Tuning a nanobody against a putative StAR-related lipid transfer protein 10

The surface this nanobody covers is a patchwork: a long loop near the target's N-terminus, one side of a helix, and several short stretches of strand with their neighboring loops. The target is putative StAR-related lipid transfer protein 10 from Monocercomonoides exilis, and the binder is a 117-residue VHH. All structures and outcomes here are computed predictions, not measurements.

Target sequence: MLASKSIKMSKEQVSTFPNADELLDRMRKMSEDESLWKKSKTDSGVDIFEGKVSTKYRQFRGVGYVDQPLATMVSVVKDAEKRKQWNEQMMGNEVVEDISEHVKVIHSKFNGGAASNRDFCVFYTDHLSDTEYIDAQTSIIHEKCPVMKGFVRATCLISGTRMIAESPTRTKVFYLGQVDLGGMVPSFVANIVNMKQPLCIARMRDFAMKDAASSSSVPSSASTSPQEEKQNEEK

Starting nanobody: QVQLQESGGGLVQAGGSLRLSCKASGIILEGSTMTWYRQAPGKERELVALIIGDFITQTVDSVKGRFTISRDNVQNTVYLEMNNLKPEDTAVYYCNARLLGSDRDYWGQGTQVTVSS

Backbone model:
């Protein structure tokens, strides 16, 4: 019989990772499989769904649309500086292991709102084509991502964002997850937190529309510098 | 009272197979992180395989492709399927449970696996 404090552990590393393509395929299938979801409400222009079957992992899916091209929305989601501006709950996001351009281990920290702060250690992967962006992540154990004081280690079976080009100027956005927040959280609190997650689509949309408006303000200087140069040259 | 009880160990020839079981009583394992560890004589206890939730599994390099962890939530049991066993797999195998939202570990008593050359 060994006491937990006296147990000496080998430093052998956990070396297997989830299969990236299988994780993306699961994310894609879950986003589309209406048999998994029941609609809860529409809020801020986002259709919010919960899992049809109650499980220990709370499930959410959001579906919304943004009148911006896919490429714009990919920038909104992937650019760290932009993400900080619309993802108010995120306290930190650190790449713990950079496996490839599209496969990483990430340590994410989130403000818990009414509950304690949460963190995740996740295997992350993404893929971009001309018509689709998709990312997915799932919790793993990693030696460089030990549990931390001040955070409750949450577990993500899967979560991610999927964006489909509906047209050159409009993007359909899915955001879904199967998450256990961990800790001693009453069911009704956990459900409230879970049902707010899809609203990140509205925040992405609002940021994207504001960002695009800033970029398109150039009409006041359409062809920009030449007008000012012409004035100076005539003198 | 919380108990984890390992079984299925024994003596096996190299190349053979064993299936270890870890049955829990006093707690519900569903959704927890379940880990198999092993400890050979004179060595530190080492992680072998783990399962998070229903489908997230990880193993160490030394057993990759040979050992598979799984769970049966109805039986409140986690399994370690060990194939193509080698003498270096000889150890006491321990089951560990970390419940959802807890930093508290529960350990079983261990089961001996001996692989003869």
């Amino acid at each position: 019989m060994l006491a937990s404090k006296s147990i000496k552990m080998s430093k052998e590393q956990v070396s297997t990772f989830p299969n990236a393509d299988e994780l993306l395929d699961r994310m894609r299938k879950m986003s589309e499989d209406e048999s998994l979801w029941k609609k809860s409400k529409t809020d801020s222009g986002v259709d919010i769904f919960e899992g049809k079957v109650s499980t220990k992992y709370r499930q959410f899916r959001g579906v919304g649309y943004v009148d911006q091209p896919l490429a714009t929305m990919v920038s909104v989601v992937k650019d760290a500086e932009k993400r900080k501006q619309w993802n108010e709950q995120m306290m930190g996001n650190e790449v713990v292991e950079d496996i490839s351009e599209h496969v990483k281990v990430i340590h994410s920290k989130f403000n818990g709102g009414a509950a304690s702060n949460r963190d995740f250690c996740v295997f992350y992967t993404d893929h971009l084509s001309d018509t689709e962006y998709i990312d997915a992540q799932t919790s793993i154990i990693h030696e460089k991502c030990p549990v931390m004081k001040g955070f409750v280690r949450a577990t993500c079976l899967i979560s991610g964002t999927r964006m489909i080009a509906e047209s050159p100027t409009r993007t359909k956005v899915f955001y879904l997850g199967q998450v256990d927040l961990g800790g001693m959280v009453p069911s009704f609190v956990a459900n409230i937190v879970n049902m707010k997650q899809p609203l990140c689509i509205a925040r992405m949309r609002d940021f994207a529309m504001k960002d695009a408006a800033s970029s398109s303000s150039v009409p006041s200087s359409a062809s920009t510098s030449p007008q000012e140069e012409k004035q100076n040259e005539e003198k | 009272q919380v108990q984890l009880q390992e079984s299925g160990g024994g003596l096996v020839q190299a190349g053979g197979s064993l299936r270890l079981s870890c049955k829990a009583s006093g707690i519900i394992l569903e959704g927890s992180t379940m880990t198999w560890y092993r400890q050979a004589p004179g060595k530190e206890r080492e992680l072998v395989a783990l399962i998070i939730g229903d489908f997230i599994t990880q193993t160490v390099d030394s057993v990759k492709g040979r050992f598979t962890i799984s769970r049966d939530n109805v039986q409140n049991t986690v399994y370690l399927e060990m194939n193509n066993l080698k003498p270096e797999d000889t150890a006491v195998y321990y089951c560990n449970a970390r419940l959802l939202g807890s930093d508290r570990d529960y350990w079983g008593q261990g089961t001996q696996v001996t692989v003869s050359s």

Numbering runs sequentially along each chain, with no antibody scheme. At the start, the binder's framework lies along the target's N-terminal loop, CDR2 reaches target Arg26, Ile141 and Leu157, and CDR1 and CDR3 meet near target Lys56. Each mutant is compared with the parent, meaning the best design up to that point.

1. Per the model, binding after I52R in CDR2 moves sharply upward. Ile52 only grazes target Ser139, Ile140, Thr155 and Leu157. Arg52 rests against Ser139 and Thr155 and hydrogen-bonds to the Ser139 backbone, while binder Ile56 picks up target Pro18. A long hydrogen-bond donor probably suits this polar patch better than a short hydrophobic group. This mutant becomes the parent.

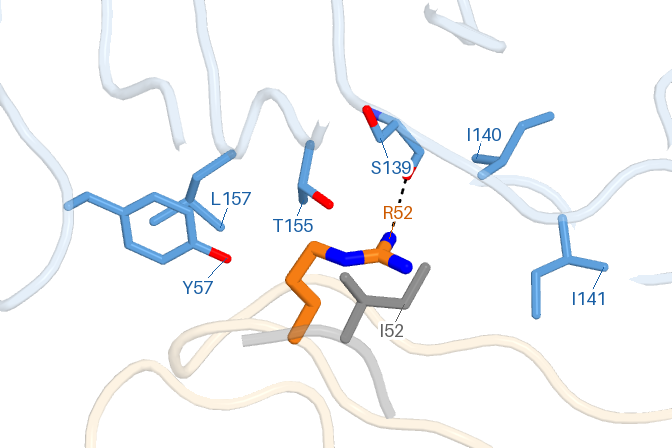
I52R near target Ser139, Thr155 and Leu157, with the old side chain gray, the new one orange and target residues blue. Here and below, any dashes link polar atoms that lie close in one sampled model; only those that persist from model to model count as bonds in the text.

2. Under L50Y in CDR2, predicted affinity drops steeply. Leu50 sits against target Ile141, but the mutant cannot be placed reliably, so there are no new contacts to inspect. The larger ring may not fit with the binder in its present orientation. The parent stays.

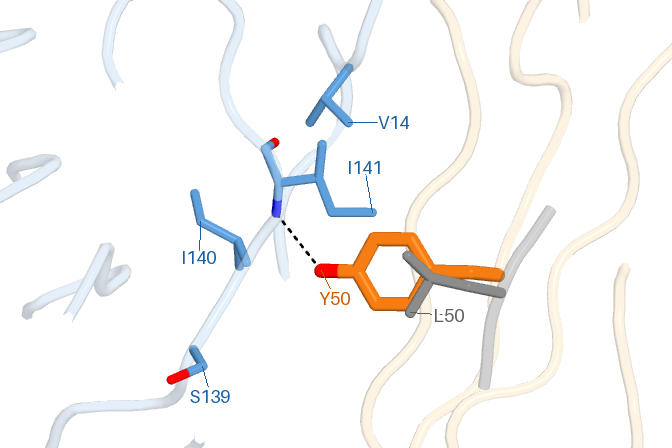
L50Y beside target Val14, Ile140 and Ile141.

3. The mutant combining I56Y, G101L and Y106F is predicted to be strongly affinity-reducing. In the parent, Ile56 of CDR2 touches target Pro18 and Thr138. In CDR3, the Gly101 backbone hydrogen-bonds to target Asp180, and Tyr106 has no lasting partner. The mutant has no dependable binding geometry. Added bulk at 56 or 101 is a plausible cause, though the three changes cannot be separated, and none is kept.

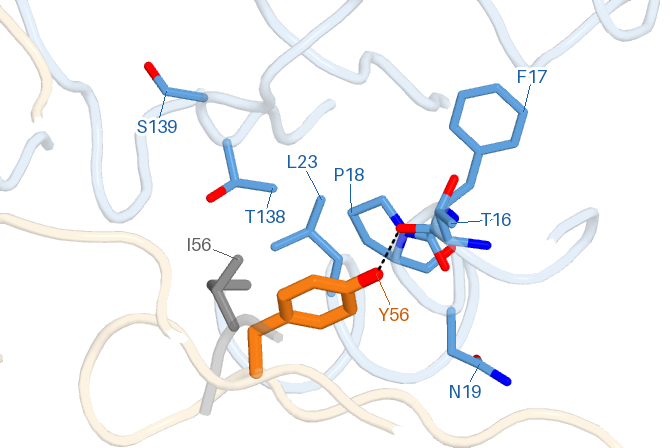
I56Y among target Pro18, Leu23 and Thr138.

4. If the binder takes on Y106W, its engagement with the target is expected to be roughly preserved. Tyr106 makes no consistent contact, and tryptophan merely brushes target Met1 and Ala3. The larger ring apparently finds little to bury, and the parent keeps its tyrosine.

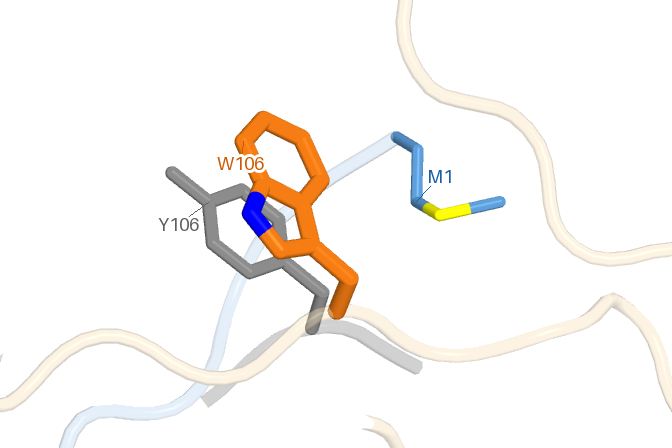
Y106W with target Met1.

5. The binder with F55Y, L99Q and S102A underperforms the parent in the prediction. Phe55 in CDR2 lies against target Arg26 and Leu157, whereas Tyr55 lies against Leu23 and Arg26 and hydrogen-bonds to the Leu157 backbone. In CDR3, position 99 trades a faint touch on target Asp180 for one on Lys56, position 102 loses its slight contact with target Gly183, and Leu100 gains target Leu157. These contacts do not explain the decline. All three changes are dropped.

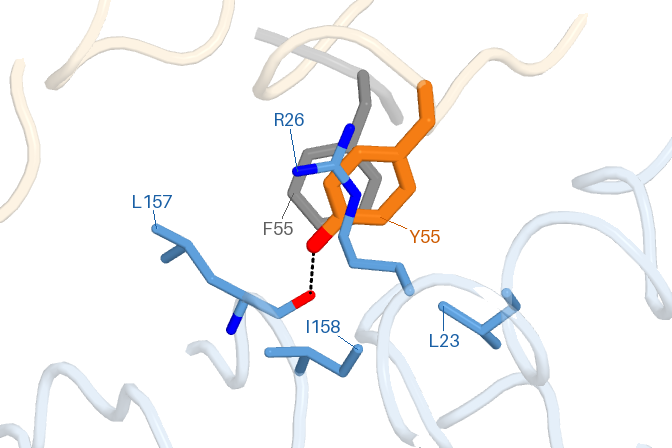
F55Y next to target Leu23, Arg26 and Leu157.

6. In the I28R mutant, modelled binding is about as strong as in the parent. Ile28 in CDR1 makes a backbone hydrogen bond to target Lys56, while Arg28 holds no stable contact, suggesting that this bond contributes little. The change is not carried forward.

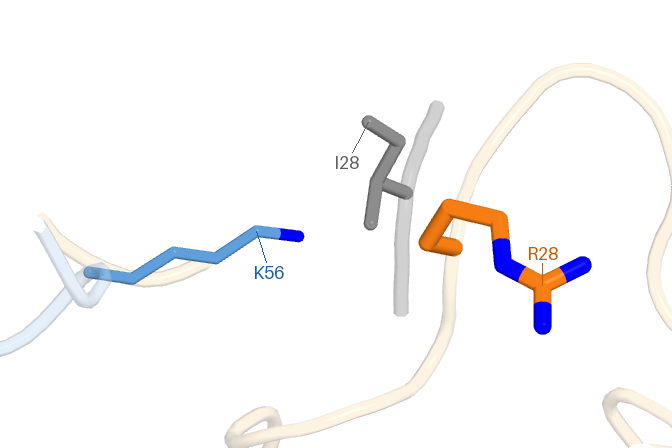
I28R with target Lys56.

7. Per the model, binding after L50I moves downward. Both isomers touch target Ile141, but binder Arg52 loses its packing against target Thr155, and a hydrogen bond gained between binder Asp61 and target Ser15 does not appear to compensate. Branching closer to the backbone may disturb how CDR2 sits. Leu50 stays in the parent.

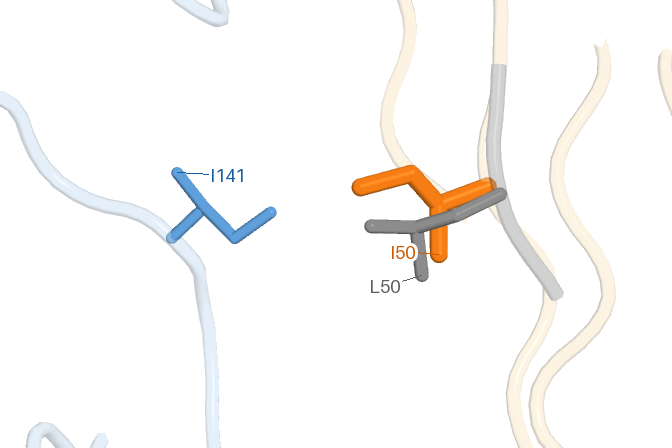
L50I with target Ile141.

8. Under G31E, L50Y and L100Y together, computed affinity rises. Position 31 in CDR1 gives up its backbone hydrogen bond to target Tyr57, and Tyr50 maintains the contact with target Ile141. In CDR3, Leu100 touches target Lys56, Tyr57 and Asp180, whereas Tyr100 lies against Tyr57 and Leu157. The whole binder shifts: its Arg52 adds a hydrogen bond to target Thr138, and its Phe55 reaches target Glu22 and Leu23. In exchange, framework Tyr37 leaves target Met9, and framework Arg45 loses its backbone pairing with target Lys8 and Ser10. The shift may be what accommodates Tyr50, which fares so badly alone, but no single change can take the credit. All three enter the parent.

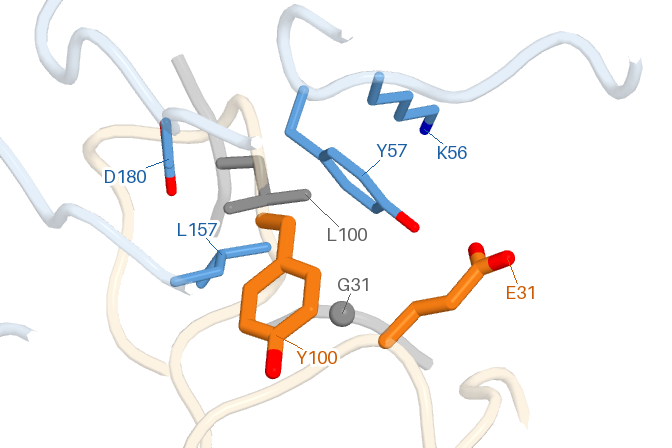
L100Y and G31E with target Lys56, Tyr57, Leu157 and Asp180.

9. The I56V mutant is predicted to be affinity-enhancing. Ile56 touches target Pro18 and Thr138, while valine retains only Thr138. Next door, binder Phe55 gains target Thr138 and lets go of Glu22. Removing one carbon may let this part of CDR2 settle closer to the strand. Val56 is carried forward.

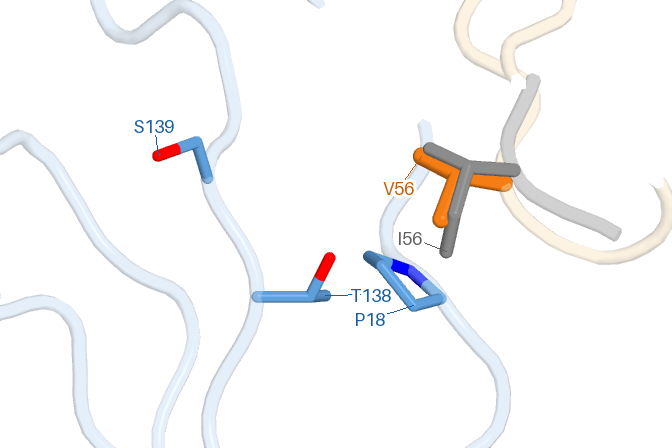
I56V beside target Pro18, Thr138 and Ser139.

10. If the binder takes on R52E, its engagement is expected to be severely impaired. Arg52 hydrogen-bonds to target Thr138 and the Ser139 backbone and leans on Thr155, while the mutant finds no reliable placement. Glutamate is shorter, oppositely charged and unable to donate hydrogen bonds, which probably rules out the same arrangement. Arg52 stays.

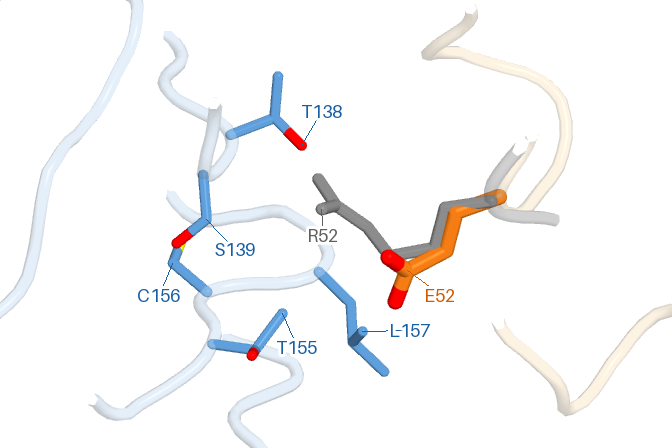
R52E laid onto the parent's pose, with target Thr138, Ser139 and Thr155.

11. The binder with G101I falls far short of the parent in predicted binding. Gly101 bonds through its backbone to target Asp180, and with isoleucine no trustworthy complex emerges. CDR3 may need glycine's small size or backbone freedom here, which would also fit mutant 3 with its leucine. The glycine is retained.

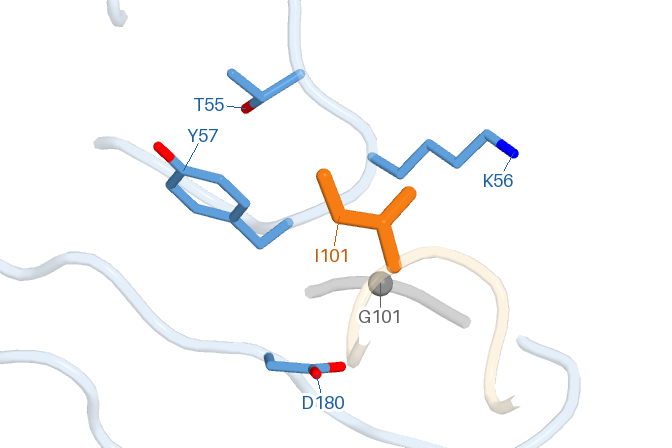
G101I laid onto the parent's pose, with target Lys56, Tyr57 and Asp180.

12. In the T33E mutant, modelled binding is stronger than in the parent. Thr33 in CDR1 has no regular partner, and Glu33 only skims target Thr155, so the benefit looks indirect. Binder Glu44 gains a salt bridge to target Lys11, and binder Leu47 and Gln58 close against target Ile141, although binder Val56 loses target Thr138. This mutant becomes the parent.

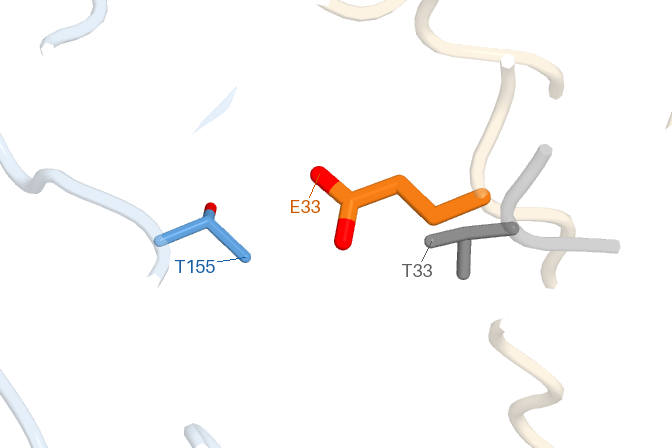
T33E with target Thr155.

13. Per the model, binding after F55N moves downward. Phe55 spans target Leu23, Arg26 and Thr138, whereas the small, polar asparagine holds none of them. Binder Arg52 also loses its packing against target Ser139 and Thr155, and binder Leu47 leaves target Ile141. New contacts from binder Glu31 to target Thr55 and Lys56 seem not to make up for this. The ring probably braces the surrounding interface, and Phe55 stays.

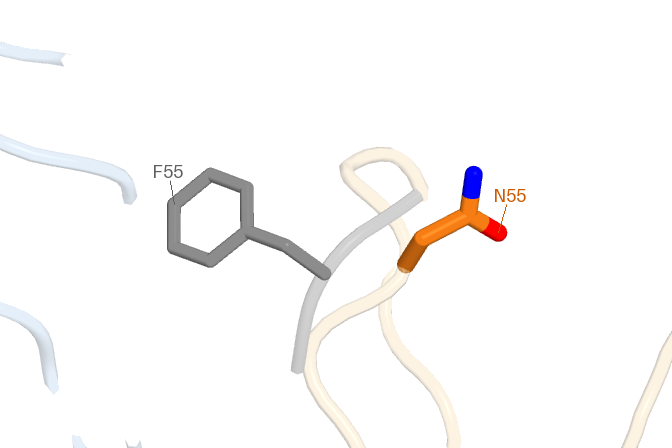
F55N with the parent laid onto the mutant's pose and no target residue near enough to draw.

14. Under Y50R, D54N and R98E together, predicted affinity falls sharply. In the parent, Tyr50 covers target Ile141, Asp54 in CDR2 forms a salt bridge with target Arg26, and Arg98 in CDR3 lightly touches target Ser6 and Lys8. The mutant cannot be positioned with any certainty. Putting a charge against isoleucine and removing a salt bridge could both hurt, but neither is tested alone. The parent is unchanged.

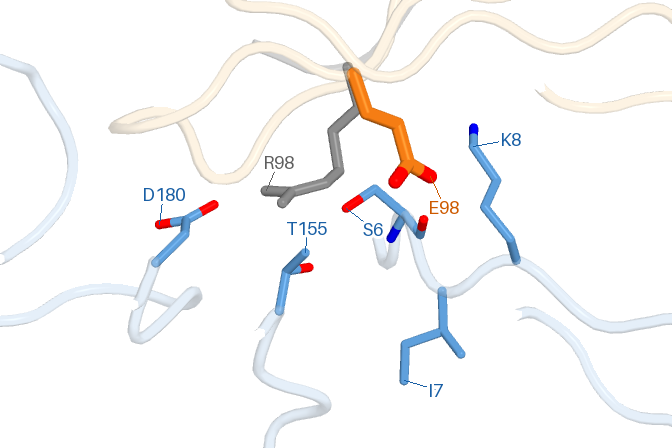
R98E laid onto the parent's pose, with target Ser6, Lys8, Thr155 and Asp180.

The best design overall is mutant 12, which carries G31E, T33E, L50Y, I52R, I56V and L100Y. It is predicted to bind far better than the start, and its interface is modelled with confidence.

Final nanobody: QVQLQESGGGLVQAGGSLRLSCKASGIILEESEMTWYRQAPGKERELVAYIRGDFVTQTVDSVKGRFTISRDNVQNTVYLEMNNLKPEDTAVYYCNARLYGSDRDYWGQGTQVTVSS

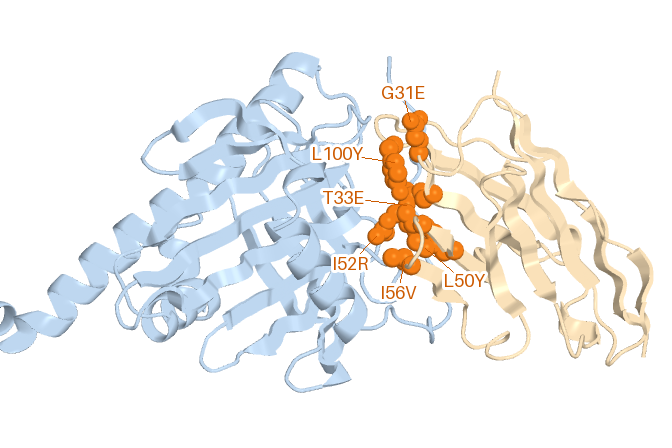
The final complex, with the target pale blue, the binder pale orange and the side chains that differ from the start as orange spheres.

For this target, the predictions favor an interface centered on CDR2. Position 52 does best with arginine, which in the final design hydrogen-bonds to target Thr138 and the backbones of Ser139 and Cys156. Position 55 favors phenylalanine against target Leu23, Arg26 and Thr138, with binder Asp54 pairing with that same arginine. Position 56 favors a compact valine, which ends up against target Pro18. Binder Leu47, Tyr50 and Gln58 surround target Ile141.

Around this core, the favored design holds the target's N-terminal loop through binder Glu44 and residues 58 to 62, and keeps glutamate at 33 for an apparently indirect benefit. In CDR3 it places Tyr100 against target Tyr57, Leu157 and Asp180, followed by a glycine. The changes tested alone at binder positions 28 and 106 make little difference.

The predictions argue against an acid at 52, a small polar residue at 55 and bulk at 101. Position 50 calls for care: isoleucine does worse than leucine, and tyrosine is favored only in company with the changes at 31 and 100.